Nanobody variants against bacterial aspartate 1-decarboxylase

Target, aspartate 1-decarboxylase: MERIMFRAKIHRATVTQADLDYVGSVTIDQDLLDAADILVNERVDIYNITNGNRLSTYALSGPRGSGVIGINGAAAHLVQPGDLVIIAAYGNFSEEEARTLEPRVVLVDAQNRILDLQPA

Starting nanobody, numbered sequentially along the chain: QVQLVETGGGLVQPGGSLRLSCTASGFIFRIYDMRWVRQAPGKGLEWLSGIDPFGKTTTYADSVKGRFTISRDNAKNTLYLQMNSLQPDDTAVYFCAAGPSHRGVRLEDLSVVDYWGQGTQVTVSS

Computed backbone of the complex, before any changes:
Amino acid sequence: MERIMFRAKIHRATVTQADLDYVGSVTIDQDLLDAADILVNERVDIYNITNGNRLSTYALSGPRGSGVIGINGAAAHLVQPGDLVIIAAYGNFSEEEARTLEPRVVLVDAQNRILDLQPA
Amino acid sequence: QVQLVETGGGLVQPGGSLRLSCTASGFIFRIYDMRWVRQAPGKGLEWLSGIDPFGKTTTYADSVKGRFTISRDNAKNTLYLQMNSLQPDDTAVYFCAAGPSHRGVRLEDLSVVDYWGQGTQVTVSS
Repeated sequence: MERIMFRAKIHRATVTQADLDYVGSVTIDQDLLDAADILVNERVDIYNITNGNRLSTYALSGPRGSGVIGINGAAAHLVQPGDLVIIAAYGNFSEEEARTLEPRVVLVDAQNRILDLQPA
Repeated sequence: QVQLVETGGGLVQPGGSLRLSCTASGFIFRIYDMRWVRQAPGKGLEWLSGIDPFGKTTTYADSVKGRFTISRDNAKNTLYLQMNSLQPDDTAVYFCAAGPSHRGVRLEDLSVVDYWGQGTQVTVSS
């Protein structure tokens, strides 16, 4: 049996941009994507801590060190710049993989710079 | 201004030892897989060893296993290679290399390397 497992998150990131005019996606500083082991075009879930909204979208790369978290497209109705979010990734894992999985947790400051990276 | 700078190379007699260092700047060292790679005269690149960001996974090519030890110090942004029992066949330019750490990416995969050092010469001869 395959299990859907939480495998990574970027915790309490600050939304920097919201733009209704682009195709729906989230643009994420490539340093944050690398730290969380999230690929471009990978599905992510966004949990808005500030307002309680939740959405699913896919990741795009933003400039390294920029701190960008840009919500694009129709998803931009669910977030505002300044909102705090959790960006989470899940994966399908075999029973054996699921039992040994160590999720990656990326903690960031108010400018979305990496404070800590944990194997959970 | 990404830089990877190798030091510690030089001339050594067969059976000798060297410790290479690679100091990183201009990128977030602690989130990268790090690798040692060498290029012998007139030959292609040979992957030698890799280490994940946390130092939990280390891997070695069969040609150096048991003789070389990779390690890293994330506080100093420095990668190390301890080389023991050196032989003339170990003569090469040694490079450190950095690539993103993603699930399913093998440490021996050089196609994913973002940053290369300038290299340090190691010469093993009597």

All structures and binding outcomes are computed rather than measured, with binding judged from a model's assessment of the interface.

Mutant 1. With F54→K in CDR2, predicted affinity for the target falls sharply. In the starting design, F54 rests against target L117 and P119, whereas the lysine mutant cannot be placed reliably. A flexible, charged side chain is probably a poor substitute for an aromatic ring on these nonpolar residues.

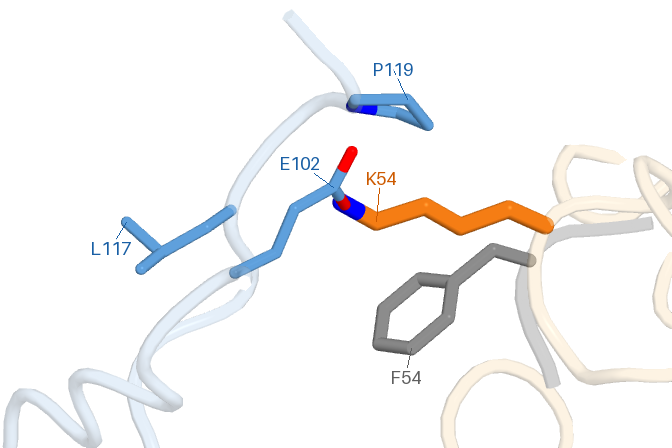
F54→K near target E102, L117 and P119, with the old side chain in gray, the new one in orange and target residues in blue. The close-ups each come from a single predicted structure, whose polar contacts are dashed; a bond that most other predictions lack is treated as absent in the text.

Mutant 2. The binder with R103→Y in CDR3 is predicted to underperform the starting design. R103 lies against target F93 and hydrogen bonds through its backbone to target D37. Tyrosine could in principle do both, but no dependable pose emerges, so the contacts do not explain the loss.

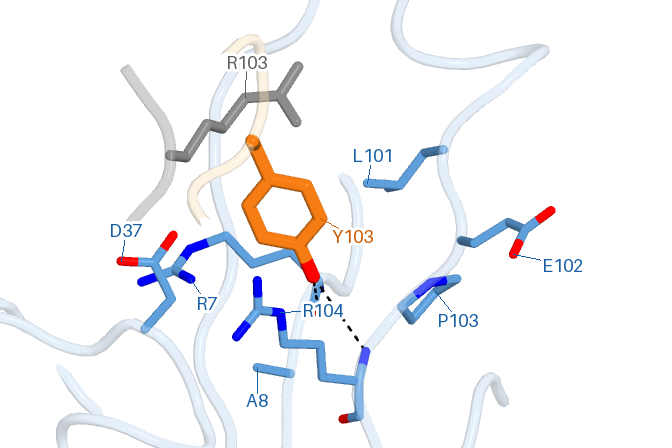
R103→Y with target residues including R7, D37, L101 and R104.

Mutant 3. Taken together, H102→G and R103→Y in CDR3 appear to strongly disfavor binding in the model. Binder H102 packs against and hydrogen bonds to target D34 and D37, and glycine has no side chain to offer this acidic pair. The mutant's placement is uncertain, but the loss is larger than with R103→Y alone, which suggests that the histidine contributes.

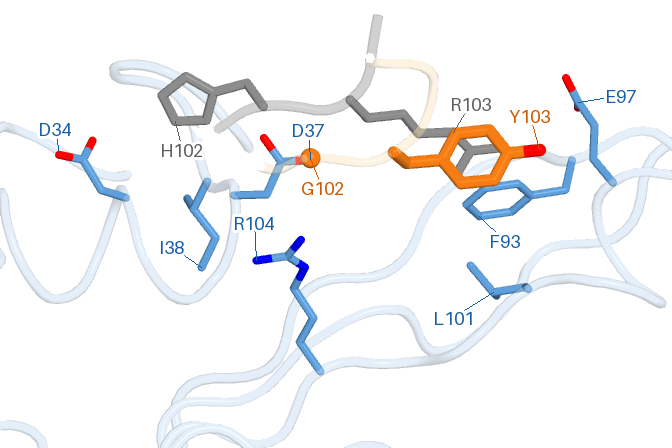
H102→G and R103→Y with target residues including D34, D37 and F93.

Mutant 4. With S101→Q and R103→G in CDR3, computed affinity decreases greatly. Binder S101 originally hydrogen bonds to target R104 through both backbone and side chain, while R103 meets target D37 and F93. The mutant has no well-defined binding mode. Glutamine may be too long for the serine's place, and glycine cannot reach F93, but the two effects are not separated.

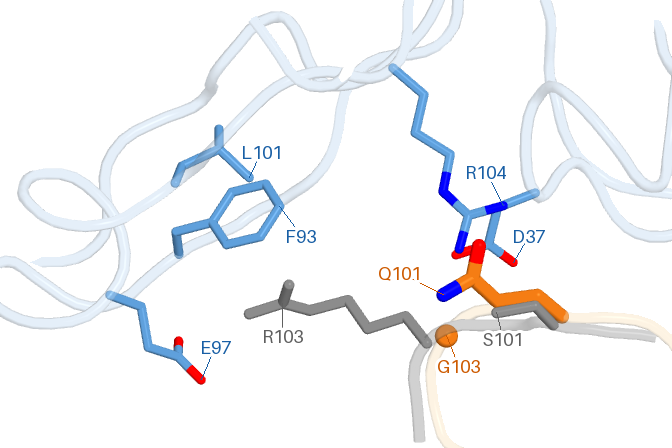
S101→Q and R103→G, overlaid on the earlier design's pose, near target D37, F93 and R104.

Mutant 5. The binder with S101→A and H102→G is expected to fall far short of the starting design. The replacements remove the hydroxyl that bonds to target R104 and the ring that meets target D34 and D37, and the model finds no convincing pose. Either loss, or both, could be responsible.

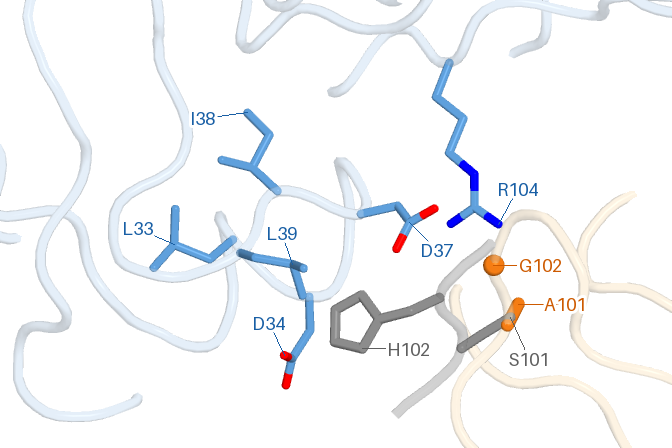
S101→A and H102→G with target residues including D34, D37 and R104.

Mutant 6. On its own, S101→W appears highly unfavorable for modelled binding. A bulky indole replaces the small serine that bonds to target R104. Its contacts cannot be assigned with confidence, but crowding and loss of the hydroxyl are plausible causes.

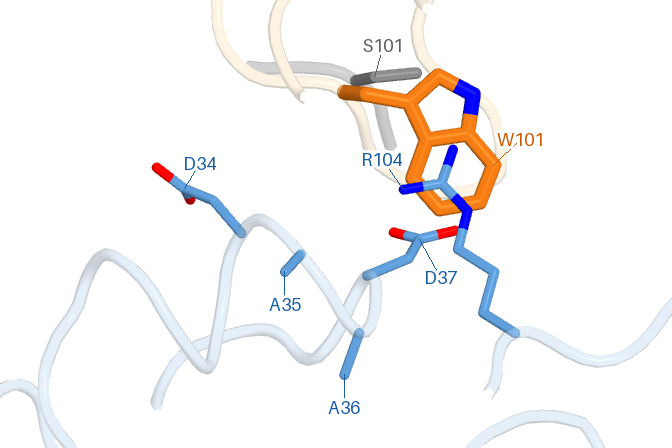
S101→W, overlaid on the earlier design's pose, near target D34, D37 and R104.

Mutant 7. With I28→N in CDR1 and P100→N in CDR3, predicted affinity drops steeply. Binder I28 leans on D31 in a target helix, while P100 has no consistent target contact. The mutant's position is unresolved. Lost packing at 28 or a looser loop without the proline could each contribute.

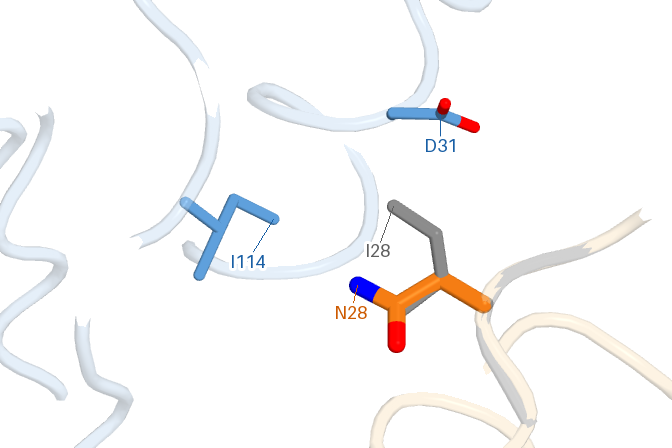
I28→N, overlaid on the earlier design's pose, near target D31 and I114.

Mutant 8. The binder with I31→W in CDR1 is predicted to bind far more weakly than the starting design, which remains the best design so far. I31 sits among target A35, I114 and L117, and the tryptophan mutant has no reliable pose. This hydrophobic patch likely accommodates a medium aliphatic side chain more easily than a large, rigid ring.

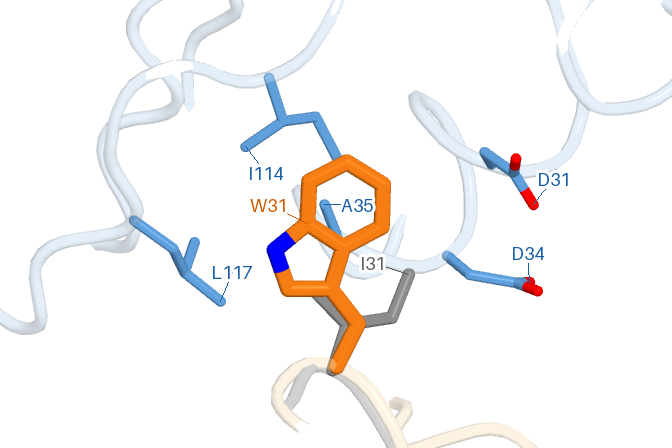
I31→W, overlaid on the earlier design's pose, near target A35, I114 and L117.

Mutant 9. As a pair, Y32→R in CDR1 and F54→W in CDR2 appear to favor binding in the model. Y32 only grazes target D34 and R64, whereas R32 forms a salt bridge with D34, though it also brings a like charge near R64. W54 keeps the contact with target L117 and exchanges P119 for R104 and A120, consistent with a broader ring covering more surface. Binder H102 meanwhile stops packing against target D34. Neither replacement can be credited separately, and both are carried forward.

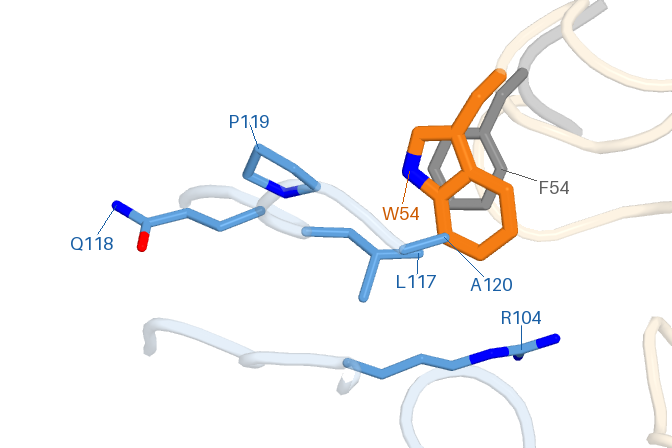
F54→W with target R104, L117, Q118, P119 and A120.

Mutant 10. The S101→Q mutant's computed affinity is far below that of the best design so far. The serine's hydrogen bonds to target R104 give way to an ill-defined interface. This isolates one replacement from mutant 4 and suggests that polarity is not enough: glutamine, like tryptophan, may be too large here.

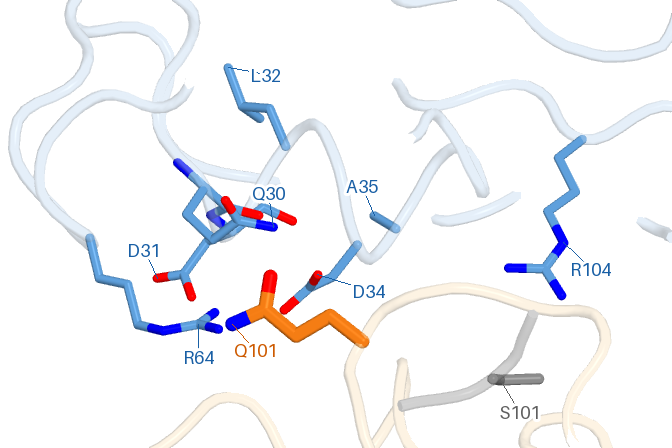
S101→Q, overlaid on the earlier design's pose, with target residues including D34, A35 and R104.

Mutant 11. The binder with W54→I and K56→N in CDR2 is predicted to trail the best design so far by a wide margin. The pair removes the ring lying against target R104, L117 and A120, along with the positive charge that forms a salt bridge with target E102. No trustworthy pose results, and the share of each replacement is unknown.

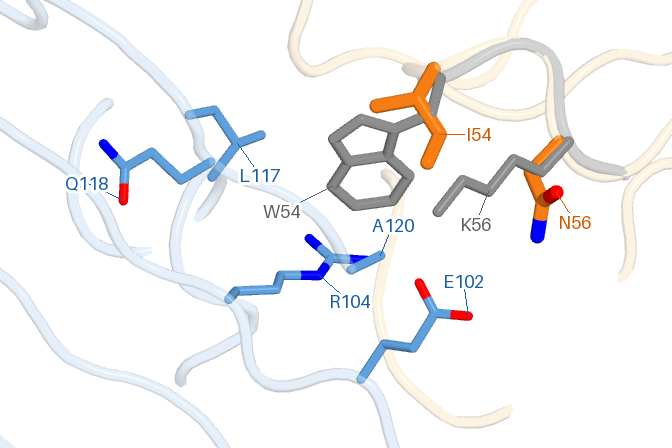
W54→I and K56→N, overlaid on the earlier design's pose, near target E102, R104, L117 and A120.

Mutant 12. Taken alone, W54→S appears to strongly disfavor predicted binding. Serine is probably too small and polar to cover target R104, L117 and A120 as tryptophan does, and the model cannot settle on a placement. Binder K56 is retained here, so losing the ring is sufficient for a large decline.

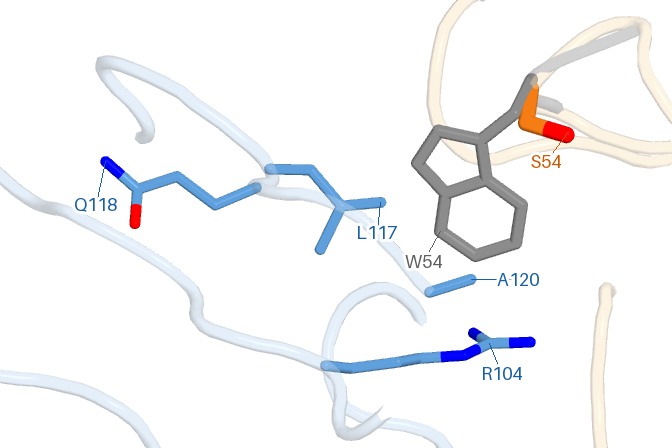
W54→S, overlaid on the earlier design's pose, near target R104, L117 and A120.

Mutant 13. With W54→F and R103→Y, expected affinity decreases greatly. The replacements shrink the ring beside target L117 and A120 and remove the arginine beside target F93, leaving the binding mode uncertain. Phenylalanine supports an interface in the starting design and R103→Y is unfavorable in mutant 2, but their separate costs in this background are not established.

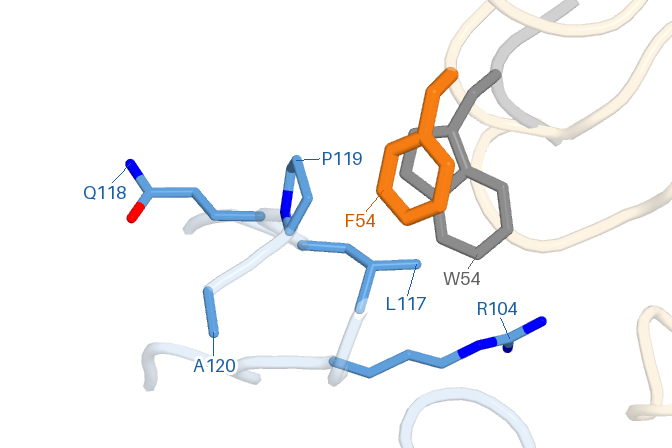
W54→F with target R104, L117, Q118, P119 and A120.

Mutant 14. The binder with R30→K in CDR1 roughly matches the best design so far in predicted binding. R30 hydrogen bonds to the backbone of target I114, while lysine only brushes target I114, L115 and L117. That hydrogen bond therefore seems to add little. The replacement is not carried forward.

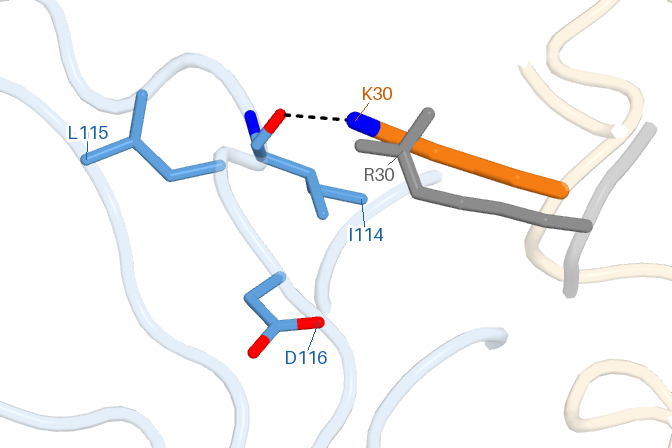
R30→K with target I114, L115 and D116.

Mutant 15. By itself, P100→V in CDR3 appears to favor modelled binding. Proline has no persistent target contact, and valine makes only a glancing one with target D34. Elsewhere, binder R30 gains packing against target I114, while binder H102 loses its hydrogen bond to target D37 and its contact with target L39. These mixed changes do not clearly explain the gain, although release of proline's backbone constraint may help. V100 is carried forward.

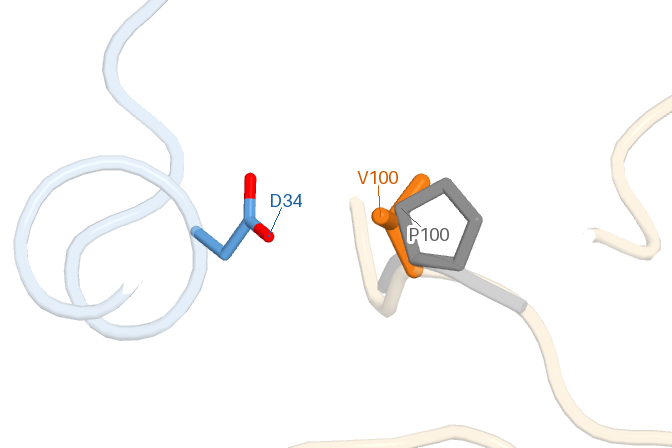
P100→V beside target D34.

Mutant 16. The R30→M mutant's predicted affinity increases over the best design so far. In that design, R30 hydrogen bonds to the backbone of target I114 and L115 and lies against I114, and methionine keeps only the packing. Binder V100 now settles against target D34, and binder H102 regains its hydrogen bond to target D37. Together with mutant 14, this suggests that the hydrogen bonds at 30 are dispensable and that a flexible nonpolar side chain suits I114. M30 is carried forward.

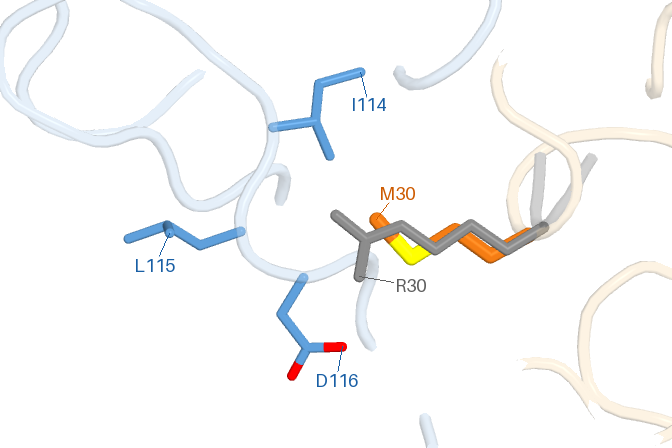
R30→M with target I114, L115 and D116.

Mutant 17. The binder with I28→H in CDR1 is predicted to underperform the best design so far. Histidine preserves the isoleucine's packing against target D31 and I114 and adds a hydrogen bond to D31, so the contacts do not account for the decline. Partly burying a polar ring may cost more than the new bond returns. I28 is retained.

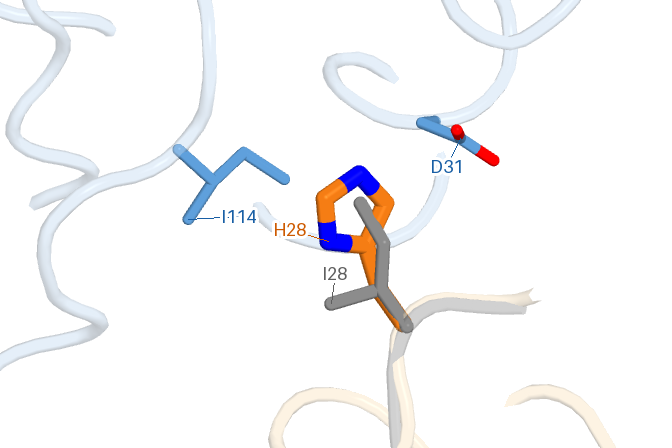
I28→H with target D31 and I114.

The best design overall is mutant 16, which carries R30→M, Y32→R, F54→W and P100→V. Its predicted binding is far better than that of the starting design, and its interface is modelled with moderate confidence.

Final nanobody: QVQLVETGGGLVQPGGSLRLSCTASGFIFMIRDMRWVRQAPGKGLEWLSGIDPWGKTTTYADSVKGRFTISRDNAKNTLYLQMNSLQPDDTAVYFCAAGVSHRGVRLEDLSVVDYWGQGTQVTVSS

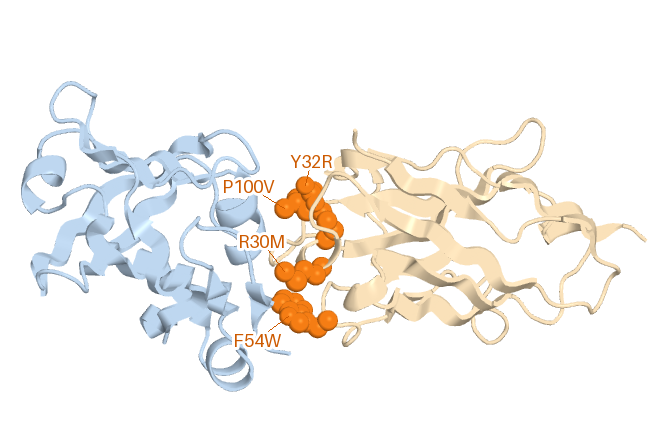
The whole final complex, with the target in pale blue, the binder in pale orange and side chains that differ from the start as orange spheres.

Against this target, the predictions favor nonpolar packing from CDR1 and CDR2 combined with hydrogen bonding from CDR3. In CDR1, they favor I28, M30 and I31 around target I114, with I31 also reaching target A35 and L117. Binder R32 is less certain: it is never tested alone, and in the final model it remains near target R64 without its salt bridge to D34. In CDR2, they favor a large aromatic residue at 54, where the final tryptophan covers target R104, L117, P119 and A120 and hydrogen bonds to the backbone of L117 and P119. Binder K56 supplies a positive partner for target E102, although its contribution is not isolated.

In CDR3, the predictions favor valine at 100 against target D34, a small hydroxyl-bearing serine at 101 for target R104, histidine at 102 for target D37 and arginine at 103 against target F93. They argue against histidine at 28, tryptophan at 31, lysine or serine at 54, larger side chains at 101 and tyrosine at 103. Glycine at 102 or 103 is also disfavored, on the evidence of double mutants only.